Engineer: We have an antibody Fv to improve, and its target is a C1q domain-containing protein from Clupeocephala, a large group of bony fishes; the sequence may be only one domain of it.
Target: MSEEKRRDEKRREEKRREEKRREEKRREENEVFYKIAFSASLSASGESKYTGPFNTEVTLKYTNVFVNTGNAYNSNTGIFTAPIRGVYTFRFSITGHGSDSSTGARLFKNGRHVVIAYCHQPTYSVSTTNGASLLLEVGDVVYVQLFPKSKIFDNGNFYNTFSGQLLFTV
Starting design, heavy chain (HC) and light chain (LC): VH: EVQLVESGGGLVQPGGSLRLSCAASGFTFSKHEMSWVRQAPGKGPEWVANINGQNGFTHYVDSVKGRFTISRDNAKNSLYLQMNSLRAEDTAVYYCARFPDEESPEHYWGQGTLVTVSS VL: DIQMTQSPSSLSASVGDRVTVTCRASEFIVPLVNWYQQKPGKAPKVLIYAADNLQSGVPSRFSGSGSGTDFTLTISSLQPEDFATYYCQQGFTPPFTFGQGTKLEIK

Computed backbone of the complex, before any changes:
């Protein structure tokens, strides 16, 4: 076997190995961003607790985190930040006790209103839920704000939740 | 004491450009959304644009989209409005404003700076 | 865009009168309505935020109410310094539109 033939075979093998490493790296990067999901509630405590009423809209901080794969949800701020461009889905639920105060909150994307969960009833408990699927760019933020004068109730039953996940990259 | 002081107004020809500034003091500027509001002679106020303090997201009224750019420098406690392709209907007093947010329910408005767009 | 329609456009009243100004939103908004007073040559001054919250330093004769689409500003006993133009503004979604104003004049 000539020395030239051995050199050519070695070069081909090195190119294949390099291509394989690049593909593996790309696959690993995609897998990390593909796994983005969170779910949280307002309280982990068994104690009855109201949030609100406030005089302004206030971002709800869902501090009891069930899952936060990909770490895109910040429980200290209540803000989800998209780490990759894609279509995401979000859902939130709120529960109030009947009173003169309404039970209402809305989902925001980058400071613009998306959807509302709202009800108003003088007695008994009321629950309302809404959600949306959104195309997000890297760094887009999604959060839930309680309406001014709204009051929501929780205890160890996790009535008030916020969740979201990446459906697919685009 | 909260203060908002606008500057940079003046007379400009149609199609011209002008940059407004607002110096802020007396509060943690970076935590607050800031706005520009204008008022044409003899008319009511018109909200123009806002910018979020931390993430920098902006919104504009349709009549200025593509022509005006709101920006901020949190290190200098300053808000800006770059106004390009000016038209006669942009003639107004321009106010720097802080509206209620979850950090504070308080409103503040500057005293305004006059922009006149005419031939 | 949400339109804010004020009525009346002007109003004559005497010191001591009870005065009501209304503002109608073109669609349902949560009570995210601000009310402003403006005197000639001055910046607008906020009176009420979130429909019914009195701004600090504003006299208690001013009050706001309403929900949905219909909002009101009330002055319970008009004072000489209250003759001005009044504006409503929705704070629900950008653009944060103002009403066209109500001029309150001395009778």
């Amino acid at each position: 076997m000539s020395e030239e033939k051995r050199r050519d075979e070695k070069r081909r093998e090195e190119k294949r190995r390099e291509e394989k490493r690049r593909e593996e790296k790309r696959r690993e990067e995609n897998e990390v961003f593909y796994k983005i999901a969170f779910s949280a509630s307002l309280s982990a405590s068994g104690e009855s607790k109201y949030t609100g009423p406030f005089n302004t809209e206030v971002t709800l901080k869902y501090t009891n985190v069930f899952v936060n794969t990909g770490n895109a949800y910040n429980s200290n701020t209540g803000i989800f930040t998209a780490p990759i461009r894609g279509v995401y889905t979000f859902r939130f639920s709120i529960t109030g006790h009947g009173s003169d105060s309404s039970t209402g909150a809305r989902l925001f994307k980058n400071g613009r209103h998306v959807v509302i969960a709202y009800c108003h009833q003088p007695t008994y408990s009321v629950s309302t839920t809404n959600g949306a699927s959104l195309l997000l760019e890297v760094g887009d933020v999604v959060y839930v704000q309680l309406f001014p004068k709204s009051k929501i109730f929780d205890n160890g039953n996790f009535y008030n939740t916020f969740s979201g996940q990446l459906l697919f990259t685009v | 004491e909260v203060q908002l002081v606008e500057s940079g107004g003046g007379l400009v020809q149609p199609g011209g450009s002008l940059r407004l500034s607002c110096a802020a003091s007396g509060f943690t500027f970076s935590k607050h959304e800031m706005s520009w509001v204008r008022q044409a002679p003899g008319k009511g106020p018109e909200w123009v644009a806002n910018i979020n303090g931390q993430n920098g997201f902006t919104h504009y009224v349709d009549s200025v989209k593509g022509r005006f750019t709101i920006s901020r420098d949190n290190a200098k406690n300053s808000l800006y409005l770059q106004m390009n392709s000016l038209r006669a209907e942009d003639t107004a007093v321009y106010y720097c404003a802080r509206f209620p947010d979850e950090e504070s329910p308080e409103h503040y408005w500057g005293q305004g700076t006059l922009v006149t767009v005419s031939s | 865009d949400i339109q804010m329609t004020q009525s009346p456009s002007s109003l004559s009243a005497s010191v001591g009168d009870r005065v009501t100004v209304t503002c109608r939103a073109s669609e349902f908004i949560v009570p995210l309505v601000n009310w402003y007073q403006q005197k000639p040559g001055k910046a607008p001054k906020v009176l009420i935020y979130a429909a019914d919250n009195l701004q600090s330093g504003v006299p208690s004769r001013f009050s706001g109410s309403g929900s949905g689409t219909d909002f009101t500003l009330t002055i319970s006993s008009l004072q000489p310094e209250d003759f001005a133009t009044y504006y409503c503004q929705q704070g629900f979604t950008p653009p944060f539109t103002f009403g066209q104003g109500t001029k309150l004049e001395i009778k």
What does the site look like?

Analyst: A word of caution first: every structure and every verdict on binding here comes from computation, and nothing has been measured. Numbering simply runs along each chain, so it won't match standard antibody schemes. The modelled site combines strands and loops of the target. It offers positive charge at Arg106, Arg112 and Lys149, greasy or aromatic surface at Ile116, Tyr118, Phe147 and Pro148, and polar loops around Asn55 and Asn110. In the starting design, HC Phe57 and HC His59 sit at Asn110 and Gly111, while HC Glu102 reaches Val58, Thr59 and Gln145. The light chain covers the rest: LC Phe28, LC Val30 and LC Leu32 on the greasy patches, LC Asp52 and LC Asn53 at Lys149, and LC Phe92 and LC Pro94 along the strand from Arg106 to Ile116.

Engineer: The first step is LC F92W, in CDR-L3. Does it compromise recognition of the target?

Analyst: Yes, predicted recognition is badly compromised, so the starting design remains the best design so far. LC Phe92 lies against the target's Arg106, His113 and Ile116, and its backbone hydrogen-bonds to Arg106. With Trp, the model no longer gives a trustworthy complex. Trp is also aromatic, so the likelier problem is its extra size, though the contacts can't prove that.

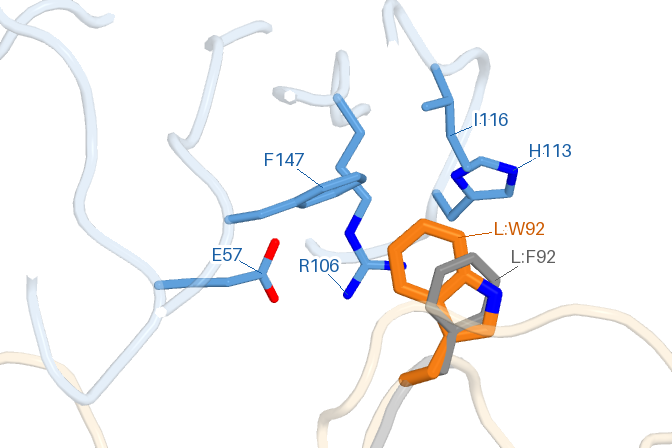
LC F92W laid onto the earlier design's pose, with the old side chain in gray, the new one in orange, and target residues Glu57, Arg106, His113, Ile116 and Phe147 in blue. Dashes in these pictures mark polar contacts in a single prediction; the text counts only contacts that most of the models share.

Engineer: Next door, still in CDR-L3, is LC T93D. Could that boost predicted binding?

Analyst: No, it likely reduces binding, and by a large margin; the start stays in place. LC Thr93 only skims the target's Arg112 and His113, so little is given up by replacing it. Asp beside Arg112 even looks sensible on charge, yet the predicted complex loses its definition. The contacts don't explain why.

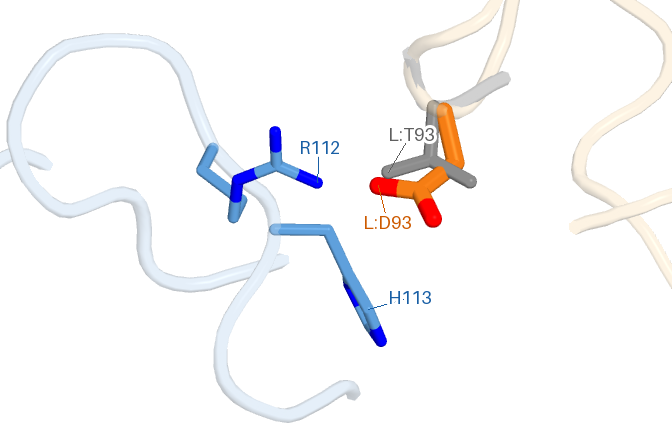
LC T93D laid onto the earlier design's pose, near target residues Arg112 and His113.

Engineer: Back to position 92, with LC F92D. Harmful or helpful?

Analyst: Harmful, apparently, and severely so in the predictions. The start is still the best design so far. Phe92 gives a broad aromatic face to Arg106, His113 and Ile116. Asp is small and charged, and no reliable binding pose comes out with it. The probable reason is that Asp can't replace that greasy packing, whatever its charge might offer Arg106.

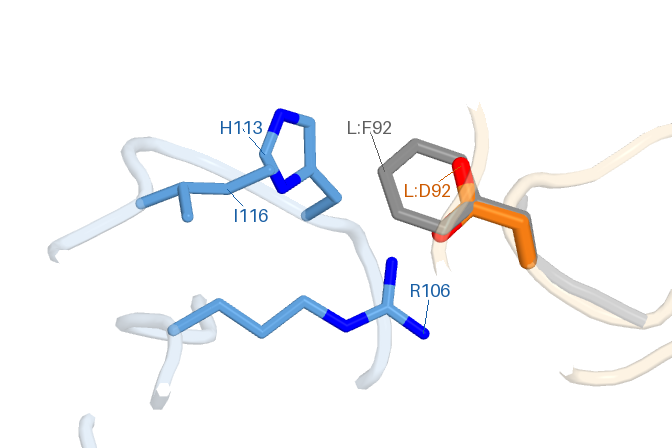
LC F92D laid onto the earlier design's pose, with target residues Arg106, His113 and Ile116.

Engineer: Good or bad for binding: LC G91D, one residue earlier in the same loop?

Analyst: Bad, by a wide margin in the predictions, and the start is kept. LC Gly91 has no side chain and comes only lightly near the target's Arg106. Asp adds a charged side chain there, and the model loses confidence in the complex. Opposite charge near Arg106 evidently isn't enough; perhaps this spot has little tolerance for a side chain of any kind, but that is a guess.

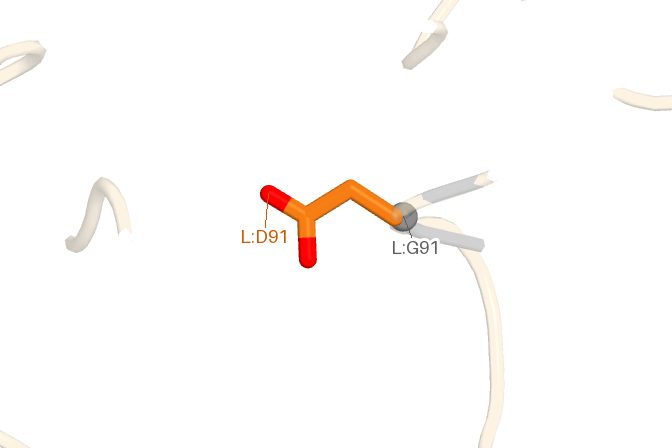
LC G91D laid onto the earlier design's pose, with no target residue close enough to be drawn.

Engineer: This step has two mutations, LC L32N in CDR-L1 + LC T93A in CDR-L3. Does the pair compromise recognition?

Analyst: Yes, predicted recognition is heavily compromised, and the start holds its place. LC Leu32 packs against the target's Glu57 and Pro148, while Thr93 makes only light contact with Arg112 and His113. The pair leaves no dependable pose. Swapping greasy Leu for polar Asn plausibly costs packing, but with both changes made together, the blame can't be assigned.

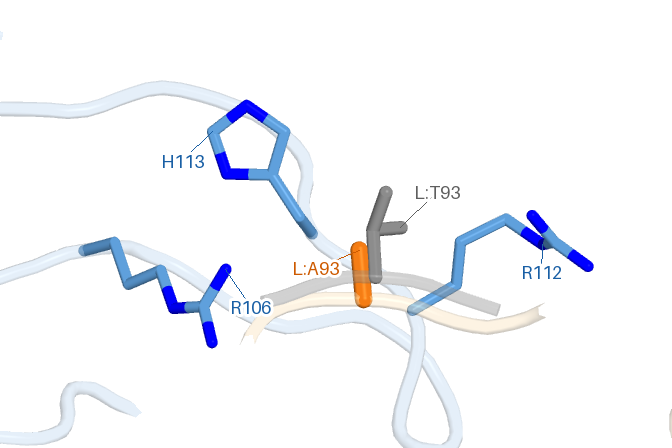
LC T93A, one of the two mutations in this step, laid onto the earlier design's pose, with target residues Arg106, Arg112 and His113.

Engineer: Could LC F92Q, at the CDR-L3 Phe again, boost predicted binding?

Analyst: No, it likely reduces binding, again by a lot, so the start is retained. Gln is longer than Asp and uncharged, but the complex is just as poorly defined. What Gln lacks is an aromatic surface to set against Arg106, His113 and Ile116, which is the likely cause.

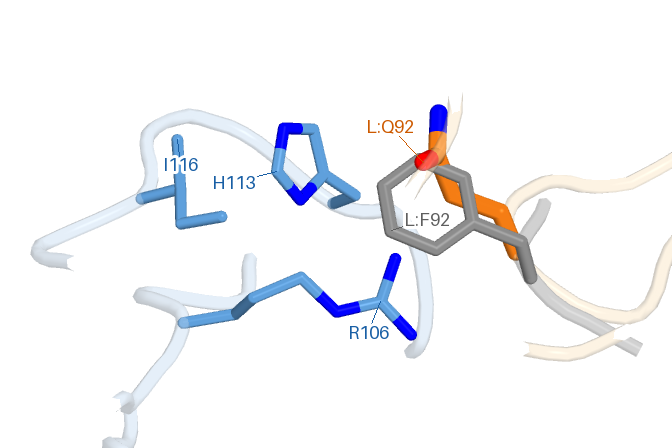
LC F92Q, with target residues Arg106, His113 and Ile116.

Engineer: Now CDR-L2, with LC N53E. Harmful or helpful?

Analyst: Neither, apparently; predicted binding stays about level, and the start remains the best design so far. LC Asn53 rests on the target's Asn55 and hydrogen-bonds to Lys149. Glu53 keeps the Asn55 contact and trades the hydrogen bond for a salt bridge with Lys149, which it also packs against. A negative charge suits the lysine, but the gain probably only offsets the bond it replaces.

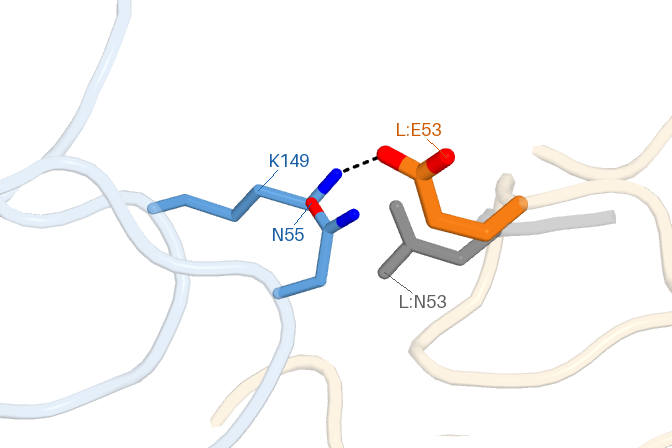
LC N53E, with target residues Asn55 and Lys149.

Engineer: Two mutations this time: HC D101S in CDR-H3 + LC P31I in CDR-L1. Good or bad for binding?

Analyst: Good, according to the predictions: plainly better, and this pair becomes the best design so far. LC Pro31 had no lasting contact with the target, whereas Ile31 settles against Pro148 and Lys149. HC residue 101 lies only loosely near Thr56 both before and after. Elsewhere, LC Leu32 and LC Phe92 both gain contact with Phe147, while HC Glu102 gives up its hydrogen bonds to Thr59 and Gln145. Added greasy contact from Ile is a reasonable explanation, but the pair was never split, so neither mutation can claim the credit.

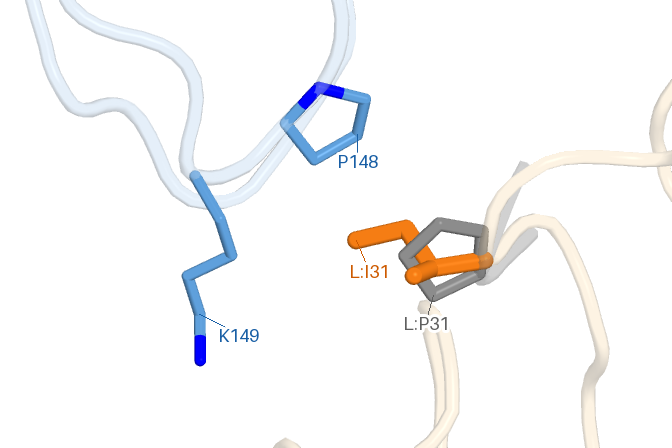
LC P31I, one of the two mutations in this step, with target residues Pro148 and Lys149.

Engineer: With that pair in place, LC F92W comes round again. Does it compromise recognition now?

Analyst: No, predicted recognition is essentially unaffected, though with no gain the best design so far doesn't change. Trp92 keeps the backbone hydrogen bond to Arg106 and the packing on Arg106, His113 and Phe147, and adds Ile116. Against that, LC Phe28 lets go of Tyr118, and LC Ile31 swaps Pro148 and Lys149 for Phe147. The new contacts and the losses may roughly cancel. Trp isn't ruled out at this position, then; its effect depends on the rest of the design.

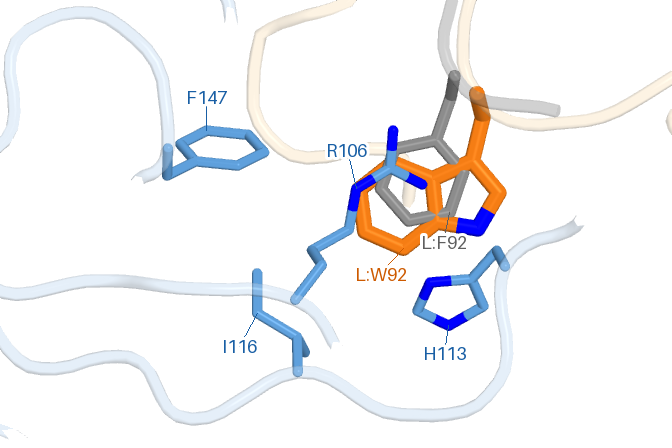
LC F92W in the newer design, with target residues Arg106, His113, Ile116 and Phe147.

Engineer: Could LC N53Q, in CDR-L2, boost predicted binding?

Analyst: No, it likely reduces binding, by a clear though not drastic amount, and the best design so far stands. Asn53 hydrogen-bonds to the target's Lys149; Gln53 merely lies against it. Gln carries the same amide group on a longer side chain, so the lost hydrogen bond is the likely cost. Glu, which is just as long but charged, held its own in the earlier background.

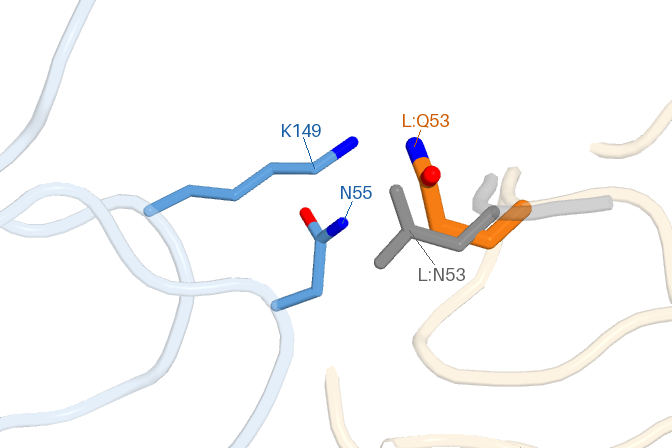
LC N53Q, with target residues Asn55 and Lys149.

Engineer: LC T93D returns too, on the improved design. Harmful or helpful?

Analyst: Helpful, apparently: it is predicted to be plainly better and becomes the best design so far. Thr93 was only grazing Arg112 and His113. Asp93 forms a salt bridge with Arg112, hydrogen-bonds to the backbone of His113 and packs against that residue. HC His59 and LC Pro94 now pack on Arg112 as well, although Pro94 loses its backbone hydrogen bond there. Opposite charges meeting is the natural explanation. The same mutation failed on the starting design, so it seems to need the right background.

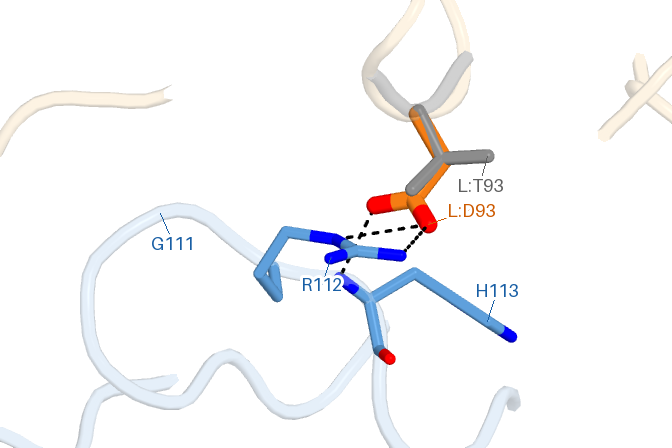
LC T93D in the newer design, with target residues Gly111, Arg112 and His113.

Engineer: Good or bad for binding: HC F57E in CDR-H2 + LC G91P in CDR-L3?

Analyst: Bad, and drastically so in the predictions, which leaves the best design so far untouched. HC Phe57 packs on the target's Asn110 and Val141, and LC Gly91 sits lightly by Arg106. With both replaced, no pose can be trusted. A charged Glu is a poor match for Val141, and Pro stiffens a loop where Gly was flexible. Either could be at fault.

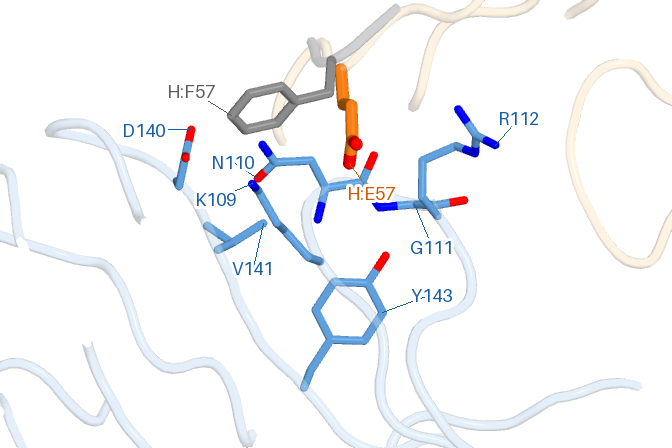
HC F57E, one of the two mutations in this step, laid onto the earlier design's pose, with target residues Lys109, Asn110, Gly111, Arg112, Asp140, Val141 and Tyr143.

Engineer: Does LC D93W, replacing the new Asp in CDR-L3, compromise recognition?

Analyst: Yes, predicted recognition is severely compromised, so Asp93 stays. That residue holds the salt bridge with Arg112 and the hydrogen bond to the backbone of His113. Trp is bulky and carries no charge to pair with the arginine, and the modelled complex falls apart. Losing the charge pairing is a likely part of the cause.

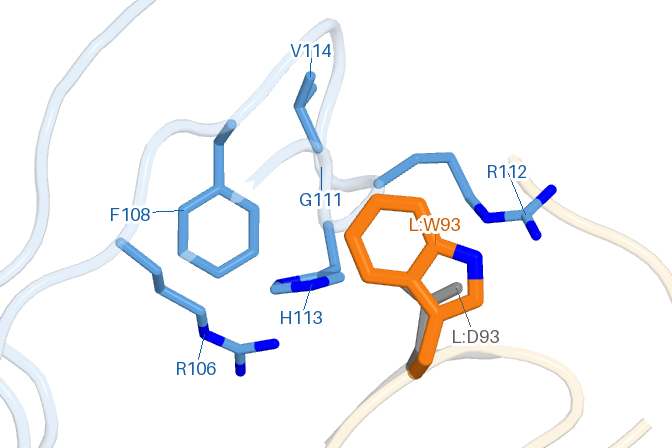
LC D93W laid onto the earlier design's pose, with target residues Arg106, Phe108, Gly111, Arg112, His113 and Val114.

Engineer: Could HC N52L, in CDR-H2, boost predicted binding?

Analyst: Yes, it likely boosts binding, by a plain margin, and it joins the best design so far. Asn52 had no lasting contact with the target; Leu52 comes loosely near Asn110, Gly111 and Tyr143. The backbone hydrogen bond from LC Pro94 to Arg112 also returns. Greasy Leu may suit the space beside Tyr143 better than polar Asn, but contacts this light explain only part of the gain.

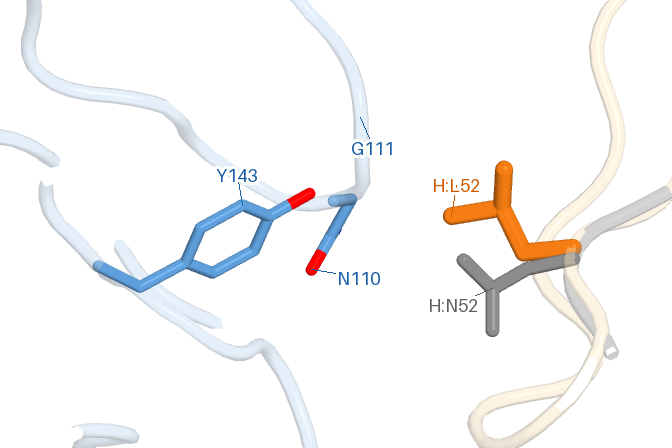
HC N52L, with target residues Asn110, Gly111 and Tyr143.

Engineer: Next, HC F57Y in CDR-H2 + LC F92W in CDR-L3. Harmful or helpful?

Analyst: Harmful, apparently; the predictions put it clearly behind the best design so far, which is kept. HC Tyr57 still rests on Asn110 but loses Val141. LC Trp92 picks up Ile116, as it did before, while HC Glu102 drops its hydrogen bond to the backbone of Thr59 and LC Phe28 leaves Tyr118. The lost contacts probably outweigh the new ones, but the two mutations can't be separated.

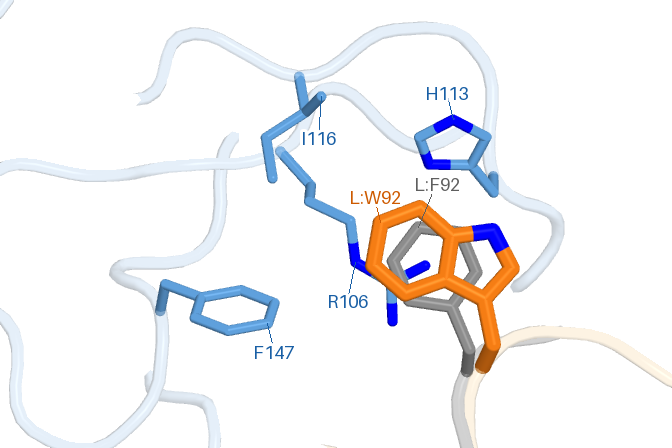
LC F92W, one of the two mutations in this step, with target residues Arg106, His113, Ile116 and Phe147.

Engineer: Good or bad for binding: HC G56N + HC F57Y, side by side in CDR-H2?

Analyst: Bad, with a clear predicted loss, so the best design so far is unchanged. Residue 56 has no steady contact with the target as Gly or as Asn. Tyr57 keeps Asn110 and gains a hydrogen bond to Asp140, but Val141 is lost again. HC Glu102 also gains a salt bridge with Lys61. New polar contacts apparently don't make up for the lost greasy one, though Asn56 may share the blame.

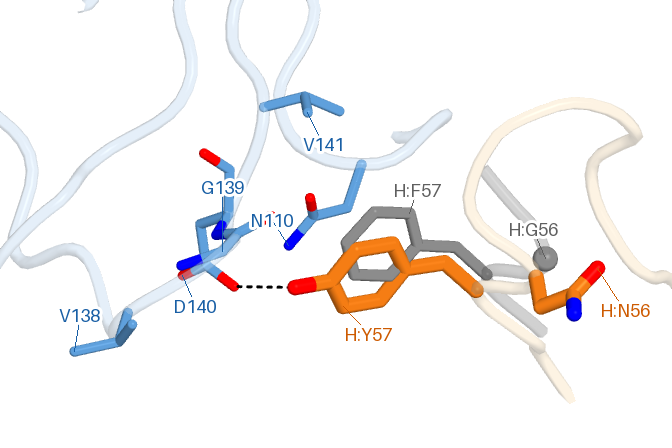
HC G56N + HC F57Y, with target residues Asn110, Val138, Gly139, Asp140 and Val141.

Engineer: Where does that leave the design?

Analyst: The overall best is the start plus HC N52L, HC D101S, LC P31I and LC T93D. It is predicted to be far better than the start, with a confident modelled interface.
Final design: VH: EVQLVESGGGLVQPGGSLRLSCAASGFTFSKHEMSWVRQAPGKGPEWVANILGQNGFTHYVDSVKGRFTISRDNAKNSLYLQMNSLRAEDTAVYYCARFPSEESPEHYWGQGTLVTVSS VL: DIQMTQSPSSLSASVGDRVTVTCRASEFIVILVNWYQQKPGKAPKVLIYAADNLQSGVPSRFSGSGSGTDFTLTISSLQPEDFATYYCQQGFDPPFTFGQGTKLEIK

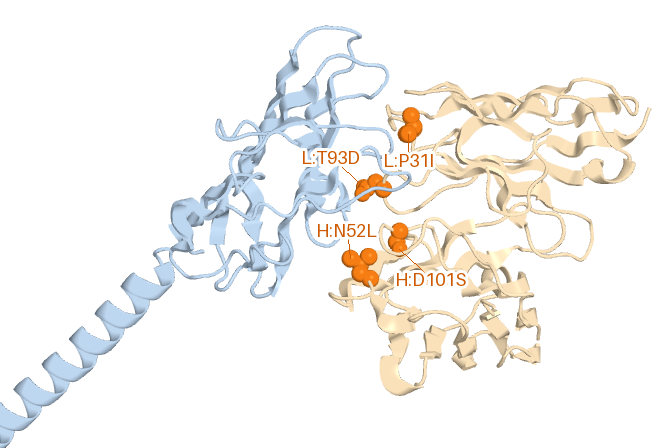
The whole final complex, with the target in pale blue, the binder in pale orange, and the side chains that differ from the start as orange spheres.

Engineer: So what does this target want from a binder?

Analyst: The predictions favor an aromatic side chain at LC 92, lying against Arg106, His113 and Phe147. Phe is the safe choice, Trp depends on the background, and Asp and Gln fail. At LC 93 they favor Asp, to pair with Arg112, but only once the rest of the design supports it; Trp there is to be avoided. LC 53 needs a polar side chain that can bond with Lys149: Asn or Glu, not Gln. LC 91 is best left as Gly, since Asp fails, and Pro fails in a pair.

On the heavy chain, Phe57 looks worth keeping for its packing on Asn110 and Val141. Glu and Tyr both came with losses, though always alongside another mutation. Leu is favored at HC 52. LC Ile31 looks useful against Pro148 and Lys149, with the caveat that it arrived together with HC Ser101. LC Leu32 probably matters for the greasy patch at Phe147 and Pro148, but it was only changed in a pair.

In short, the predictions favor greasy or aromatic side chains over the greasy patches, and negative or hydrogen-bonding ones at Arg112 and Lys149. They also suggest that a mutation which fails in one background can deserve a second look in a better one.